Antibody substitutions against a bdelloid toxin 21 domain protein

The target is the Novel toxin 21 domain-containing protein from Bdelloidea, or possibly one domain of it: MANRTSRPRMREDEAEELIVAQGYRKTNMRLHGRSVYYNPQKPNNIQYITYDVDGHNGGVWKAGNKKWAENGGRSASRSGTYDENLNKIGD

The starting antibody Fv, with heavy and light chains each numbered sequentially: VH: DVKLVESGGGLVKLGGSLKLSCAASGFTLYKRLMSWVRQTPEKRLELVATIHARINLIYHPDTMKGRFTISRDNAKNTLYLQMSSLKSEDTALYYCARYPLGPSLAMDYWGQGTTLTVSS VL: DVVMTQTPLSLPVSLGDPASISCRSSQSLLLPDGENLLHWYLQKPGQSPKLLIYKASNRFSGVPDKFSGSGSGTDFTLKISRVEAEDQGVYFCSQSLQLGVTFGGGTKLEIK

Predicted structure:
Amino acid sequence: MANRTSRPRMREDEAEELIVAQGYRKTNMRLHGRSVYYNPQKPNNIQYITYDVDGHNGGVWKAGNKKWAENGGRSASRSGTYDENLNKIGD
Amino acid sequence: DVKLVESGGGLVKLGGSLKLSCAASGFTLYKRLMSWVRQTPEKRLELVATIHARINLIYHPDTMKGRFTISRDNAKNTLYLQMSSLKSEDTALYYCARYPLGPSLAMDYWGQGTTLTVSS
Amino acid sequence: DVVMTQTPLSLPVSLGDPASISCRSSQSLLLPDGENLLHWYLQKPGQSPKLLIYKASNRFSGVPDKFSGSGSGTDFTLKISRVEAEDQGVYFCSQSLQLGVTFGGGTKLEIK
């Protein structure tokens, strides 16, 4: 049974169910071959989100604003790494 | 087979409290987005609360804030709605409803409902 | 809140005739990926609501192809190609643009 310190990597399809439950919806945008999800009701810096392919340290999502999403994720100062609960866990 | 069974409704005085239950079978409630939806005597459908237990997501519409608390018991596979400070406007048939997997966010299964009547 | 308006409120239909129900939302339900977060439910007499159409035009499992949904943005239509007695009930549209799901006021379809 998993605990706080034992966090198996969440599959992308499981993560998609959770993020849709949080009000994000799939867009036509792609970052690194993955779909970008959007929620206009979230703060600007996390309105755009994509599955975190690295998954280290319990990361599920990378997120940023529209400019970050449109620039291929290159504006690192406007993005972060988030867990399944959308808590920021890194840059 | 998927089944949702609501219970705990009844007659309650103004300002009173009541806890509704929704017993789920055929799926794991912990892993699904779930809602309470009520149907007023005028037949209008209104969202009351939504939960996704896996991510501790809880949502209450502004009109429901502070009086209603959605929760669950994973071991019993049961959803709850704790209601307090009840008003006459809360008289309704209360359903629990499940959302399908994937992105649709439509409610694919509804229970039979349990009736709350608030009297003066 | 997104306001959902259905017309007509009452729809008497002769057996075997087509029926059409309109739903209008106060905000666009169209997402950037081209999907619309508009759903249709049927509540038959004495029953709970059951999902009929999701995302404007997709029939839910087990729903006959005589039911079809169309529309985009703010204007949506549910059509029934040939009404039978078992189709009687109240039809509701609903939006799920946000977790604050709202429903239309319903359209009661009955055989006249």

All structures here, and all verdicts on whether a substitution strengthens, weakens or maintains binding, are computed rather than measured.

What happens when the starting antibody, the first baseline, takes heavy L33D with light P32A and D33G?

Prediction: This mutant is expected to bind far worse. In the baseline, heavy Leu33 rests against target Ala21, while light Pro32 and Asp33 meet target Thr27 and Lys26, respectively. Putting a charge beside alanine and trimming the light loop may undermine both patches, but no reliable pose emerges to confirm this.

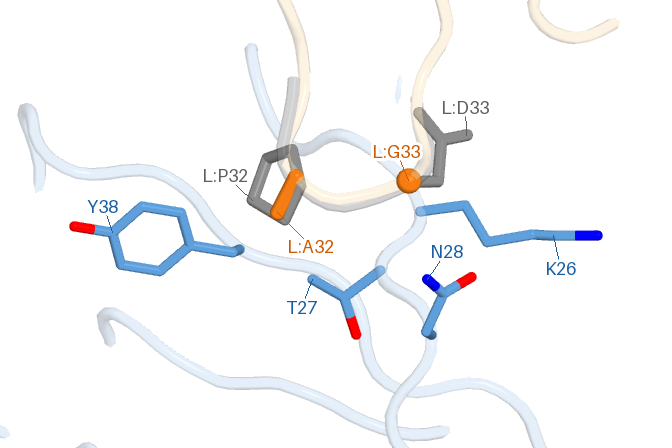
Light P32A and D33G overlaid on the baseline pose near target Lys26, Thr27 and Asn28, with old side chains gray, new ones orange and target residues blue. These views use one predicted model apiece and draw its polar contacts as dashes; the text follows the consensus of the predictions, so the two can differ.

How does heavy R54F fare with light L31S and S96R?

Prediction: The combination is expected to enhance affinity and becomes the baseline. Heavy Arg54 only grazes target Met10, Glu14 and Leu18, whereas phenylalanine packs against Met10, Leu18 and Glu84, plausibly suiting that partly hydrophobic patch. Light Ser31 gives up leucine's contact with target Arg25, and light Arg96 trades a backbone hydrogen bond to Arg25 for a nearby like charge. Elsewhere, heavy Lys31 gains a salt bridge to target Glu14, light Pro32 reaches target Arg25, and light Asp33 bonds backbone to backbone with target Lys26. No substitution can be credited alone.

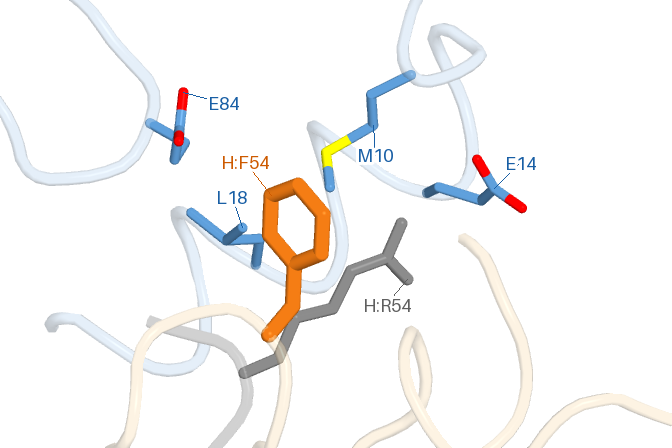
Heavy R54F beside target Met10, Glu14, Leu18 and Glu84.

What do heavy I55A and L57I do together?

Prediction: They are predicted to be very harmful, so the baseline stands. Heavy Ile55 nestles among target Leu18, Gln22, Glu84 and Asn85, and heavy Leu57 touches target Ala21. The mutant cannot be placed with confidence, but alanine probably leaves much of the space occupied by Ile55 empty.

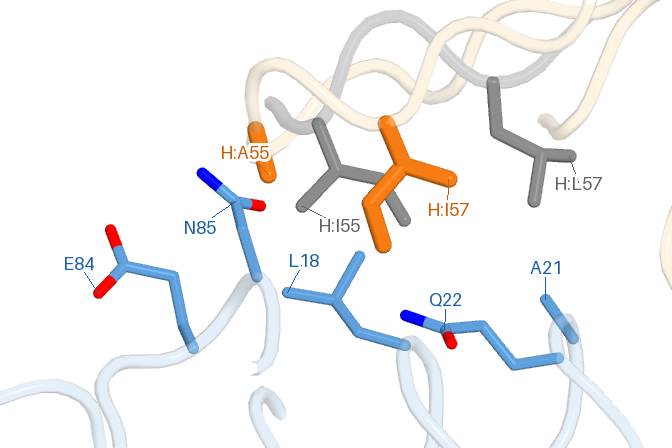
Heavy I55A and L57I with target Leu18, Ala21, Gln22, Glu84 and Asn85.

What about heavy P100L alone?

Prediction: This mutant is predicted to bind better and is carried forward. Proline and leucine both merely brush target Glu17, so direct contact does not explain the gain. Removing proline's backbone constraint may let the heavy CDR3 loop settle differently: its Gly102 gains a hydrogen bond to the backbone of target Glu17, and its Pro103 meets target Glu16. Heavy Leu57 also reaches target Gln22.

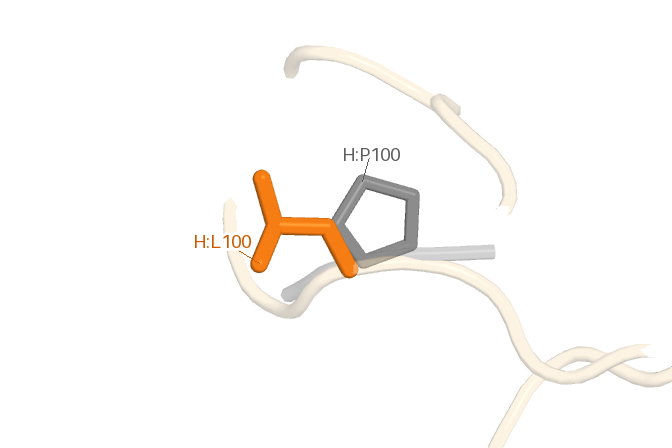
Heavy P100L, with no target residue near enough to draw.

How does the antibody respond to heavy I55V, L57A and L105I?

Prediction: Expected affinity falls sharply, and the substitutions are dropped. The baseline sets heavy Ile55 against the patch around target Leu18, heavy Leu57 against target Gln22 and heavy Leu105 against target Val20. All the replacements remain hydrophobic, suggesting that size and branching matter, though there is no dependable model of the mutant complex.

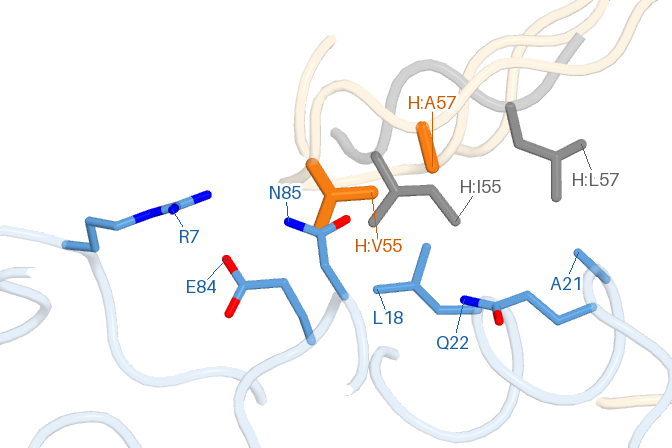
Heavy I55V and L57A near target Leu18, Ala21, Gln22 and Glu84.

What follows from heavy L33Y with light D33Y?

Prediction: The pair is predicted to bind much worse and is not kept. Heavy Leu33 lies against target Glu17 and Ala21, with a backbone hydrogen bond to Glu17. Light Asp33 fits against target Lys26 and Thr27 and bonds to the Lys26 backbone. Tyrosine could be too bulky for either close approach, but the mutant's position is unresolved.

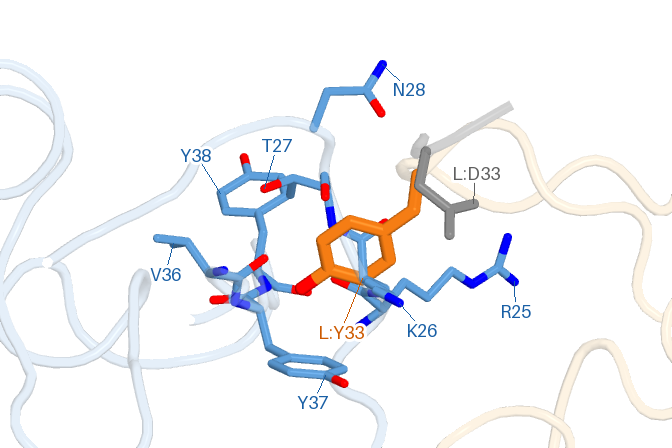
Light D33Y overlaid on the baseline pose near target Arg25, Lys26, Thr27 and Tyr38.

What if heavy L33M and Y99I accompany light L97A?

Prediction: These are expected to reduce affinity greatly, leaving the baseline unchanged. Heavy Leu33 contacts target Glu17 and Ala21, heavy Tyr99 skims that glutamate, and light Leu97 makes a backbone hydrogen bond to target Arg25. The new shapes may disturb packing or loop support; without a trustworthy pose, the cause stays open.

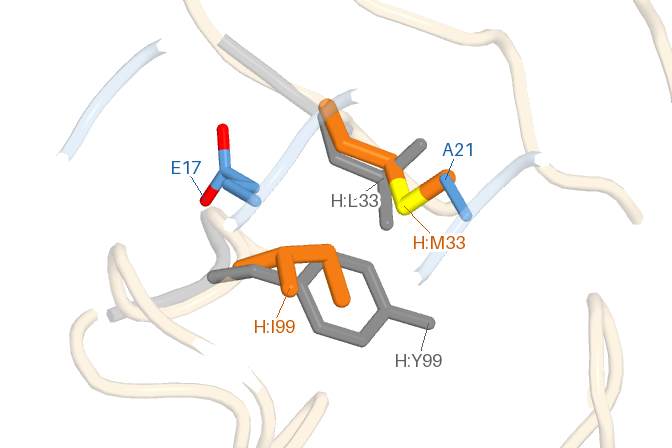
Heavy L33M and Y99I overlaid on the baseline pose beside target Glu17 and Ala21.

How do heavy L33A and G102R affect binding?

Prediction: Modelled binding is far weaker, and neither is retained. Heavy Gly102 forms backbone-to-backbone hydrogen bonds with target Asp13 and Glu17. Arginine complements their charge, but may not fit where glycine approaches so closely, while alanine would shorten the reach of heavy residue 33 toward target Ala21. No convincing complex distinguishes these explanations.

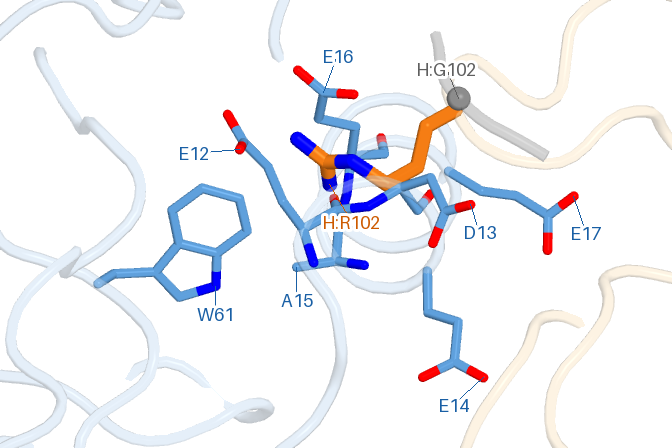
Heavy G102R overlaid on the baseline pose near target Asp13, Glu14, Glu16 and Glu17.

What is the effect of heavy L101K by itself?

Prediction: It is predicted to be harmful, so leucine stays. Heavy Leu101 lies along target Asp13 and Glu14, whereas lysine leans on Glu17. Heavy Leu33 loses its packing and hydrogen bond with target Glu17, and heavy Gly102 loses its bond to target Asp13. New contacts, including heavy Phe54 with target Leu18 and heavy Pro103 with target Val20, apparently do not compensate. Fit seems to matter more here than opposite charge.

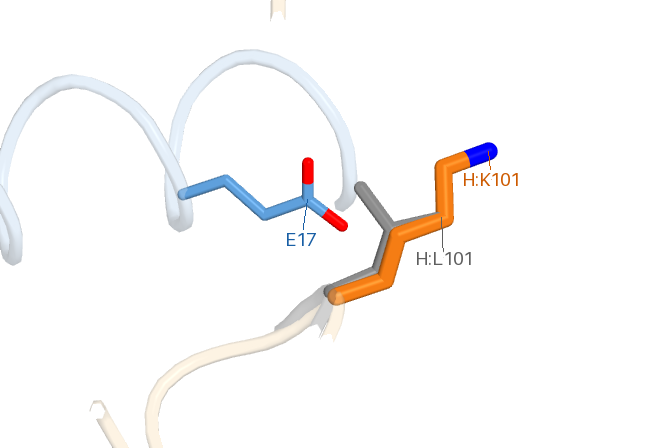
Heavy L101K beside target Glu17, with the baseline antibody overlaid on the mutant pose.

Where do heavy F54E and L101T with light R96Y lead?

Prediction: This mutant is predicted to bind worse and is set aside. Heavy Glu54 loses phenylalanine's contacts with target Met10 and Glu84, perhaps repelled by the latter. Heavy Thr101 leaves target Asp13 and Glu14 and hardly reaches Glu17, while heavy Leu33 and Gly102 lose their backbone bonds. Light Tyr96 adds a backbone hydrogen bond to target Arg25, where arginine only grazed target Val20, but the losses seem to dominate.

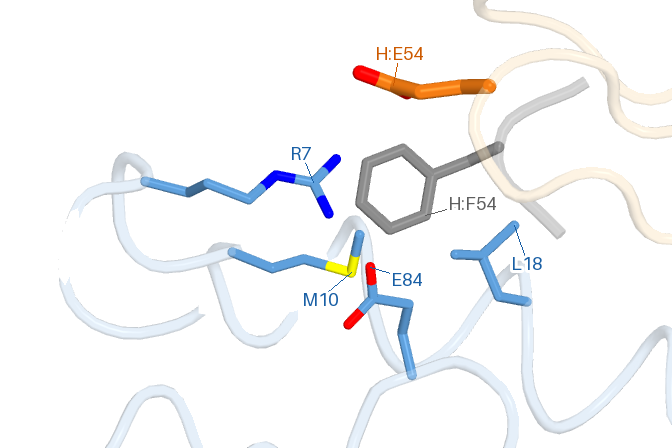
Heavy F54E with target Arg7, Met10, Leu18 and Glu84.

What comes of pairing heavy L33T and I55Y?

Prediction: A large loss of affinity is expected, and the baseline holds. Threonine is shorter and more polar than the heavy-chain leucine facing target Glu17 and Ala21. Tyrosine may crowd the isoleucine's site between target Leu18, Gln22, Glu84 and Asn85. Both are inferences, since the mutant has no credible docking position.

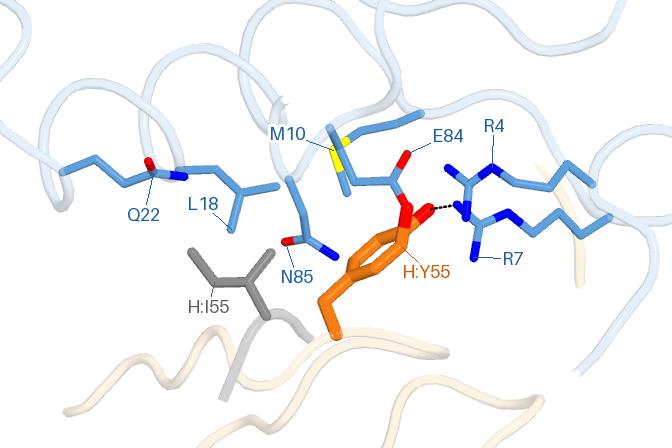
Heavy I55Y among target Met10, Leu18, Gln22, Glu84 and Asn85.

How does a mutant with heavy I55P, L57Y and G102N compare?

Prediction: It is predicted to bind far worse and goes no further. The original residues respectively cover the target's Leu18 patch, touch its Gln22 and bond to its Asp13 and Glu17 backbone. Adding proline or removing glycine could distort the loops, and tyrosine adds bulk, but the resulting contacts cannot be reliably modelled.

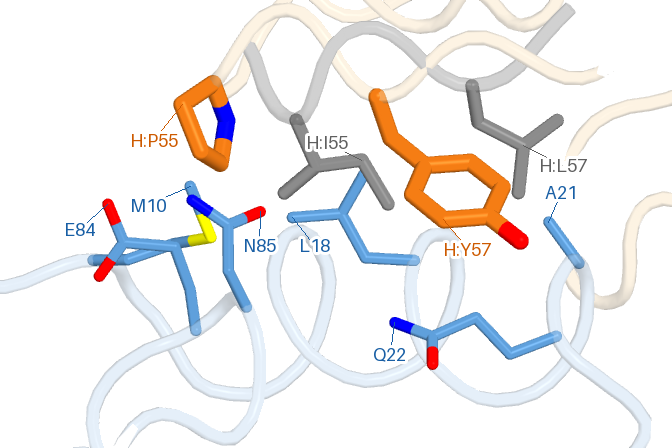
Heavy I55P and L57Y near target Leu18, Ala21, Gln22 and Asn85.

What happens with heavy P103R and light L97P?

Prediction: Together they are predicted to be severely harmful, and both are discarded. Heavy Pro103 sits against target Glu16 and Tyr37, and light Leu97 has a backbone hydrogen bond to target Arg25. Arginine might be repelled by nearby target Lys26, and proline might bend the light loop away. The mutant's placement is too uncertain to tell.

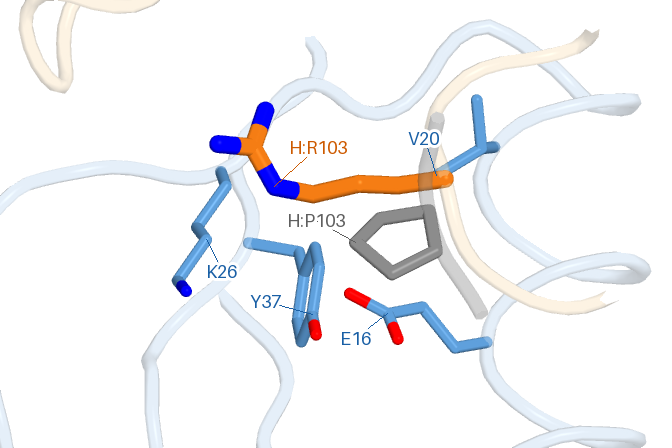
Heavy P103R with target Glu16, Val20, Lys26 and Tyr37.

What do light P32L, D33T and L99Y change?

Prediction: They are expected to reduce affinity steeply and are not adopted. Light Pro32 and Asp33 together cover target Arg25 through Thr27, while light Leu99 touches target Ala21. No firm pose is found. Losing proline's rigidity could loosen the neighboring backbone bond to target Lys26, or tyrosine could overfill the space by Ala21.

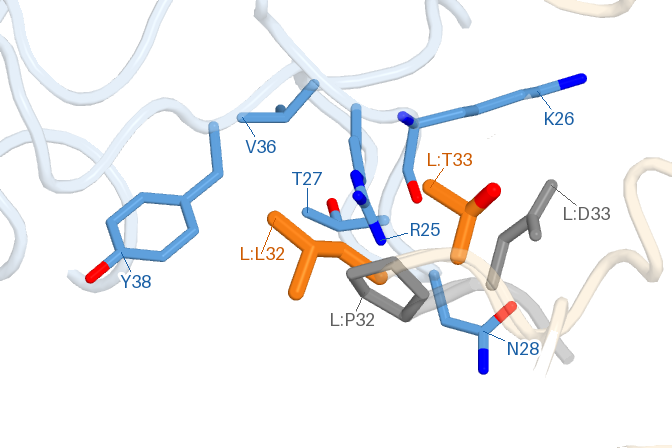
Light P32L and D33T overlaid on the baseline pose near target Arg25, Lys26, Thr27 and Asn28.

How does heavy F54R work with heavy P103D?

Prediction: The pair is predicted to be helpful and becomes the baseline. Heavy Asp103 gives up proline's contact with target Tyr37 but forms a salt bridge with target Lys26, while still touching the like-charged target Glu16. The restored heavy Arg54 keeps contact with target Met10 but not Glu84. The salt bridge plausibly outweighs the repulsion, although neither substitution is tested alone.

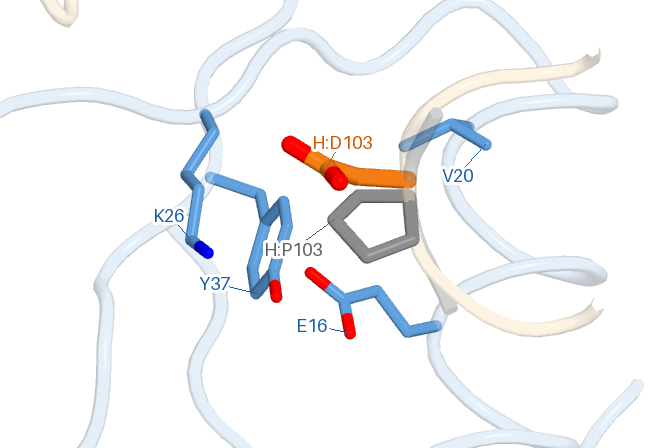
Heavy P103D with target Glu16, Val20, Lys26 and Tyr37.

What results from light L30E, P32T and R96K?

Prediction: Binding is predicted to be much worse, so the baseline remains. Light residue 30 makes no lasting target contact in either form. Light Thr32 keeps target Thr27 and hydrogen-bonds to the target Lys26 backbone, but loses proline's packing against target Arg25. Light Lys96 brushes target Ala21 instead of Val20. The antibody shifts, gaining contacts such as light Gln98 with target Gln41, while heavy Leu33 parts from target Glu17 and heavy His52 from target Leu18. Those heavy-chain losses may explain the decline.

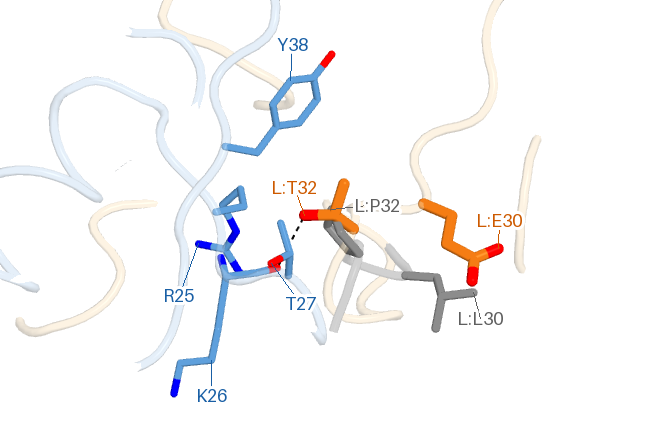
Light P32T and L30E near target Arg25, Lys26, Thr27 and Tyr38.

The best design overall carries heavy P100L and P103D with light L31S and S96R. It is predicted to bind far better than the start, with moderate confidence in its modelled interface. Its sequence is: VH: DVKLVESGGGLVKLGGSLKLSCAASGFTLYKRLMSWVRQTPEKRLELVATIHARINLIYHPDTMKGRFTISRDNAKNTLYLQMSSLKSEDTALYYCARYLLGDSLAMDYWGQGTTLTVSS VL: DVVMTQTPLSLPVSLGDPASISCRSSQSLLSPDGENLLHWYLQKPGQSPKLLIYKASNRFSGVPDKFSGSGSGTDFTLKISRVEAEDQGVYFCSQRLQLGVTFGGGTKLEIK

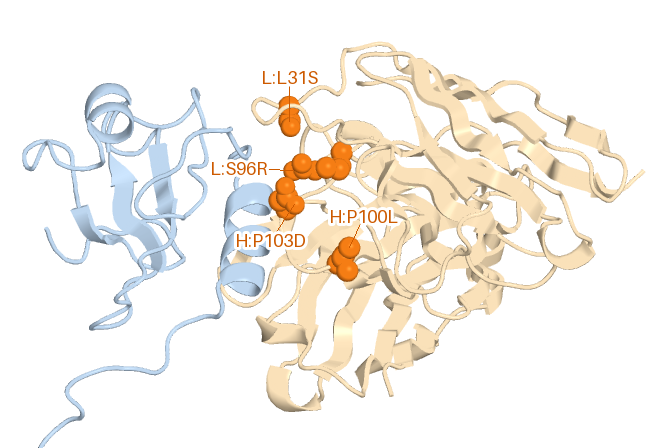
The whole final complex, with the target pale blue, the antibody pale orange and side chains that differ from the start as orange spheres.

What does this target want from a binder?

The predictions favor closely fitted, mostly aliphatic side chains along the target helix from Asp13 to Gln22. Heavy Leu33, Ile55, Leu57, Leu101 and Leu105 and light Leu99 supply them, with heavy His52 against target Leu18. Heavy position 54 reaches target Met10 as either arginine or phenylalanine.

In heavy CDR3, they favor leucine over proline at 100, glycine at 102 for close backbone bonding, and probably aspartate at 103 to pair with target Lys26. The target loop from Arg25 to Thr27 is held by packing from light Pro32 and Asp33 and by backbone bonds from light Asp33 and Leu97.

They disfavor lysine at heavy 101 despite its acidic surroundings. Every mutant altering heavy Leu33, Ile55, Leu57 or Gly102, or light Pro32, Asp33 or Leu97, is also predicted to bind far worse. Those substitutions always come in combinations, so individual blame is uncertain, but the predictions argue for preserving the size and shape of these residues.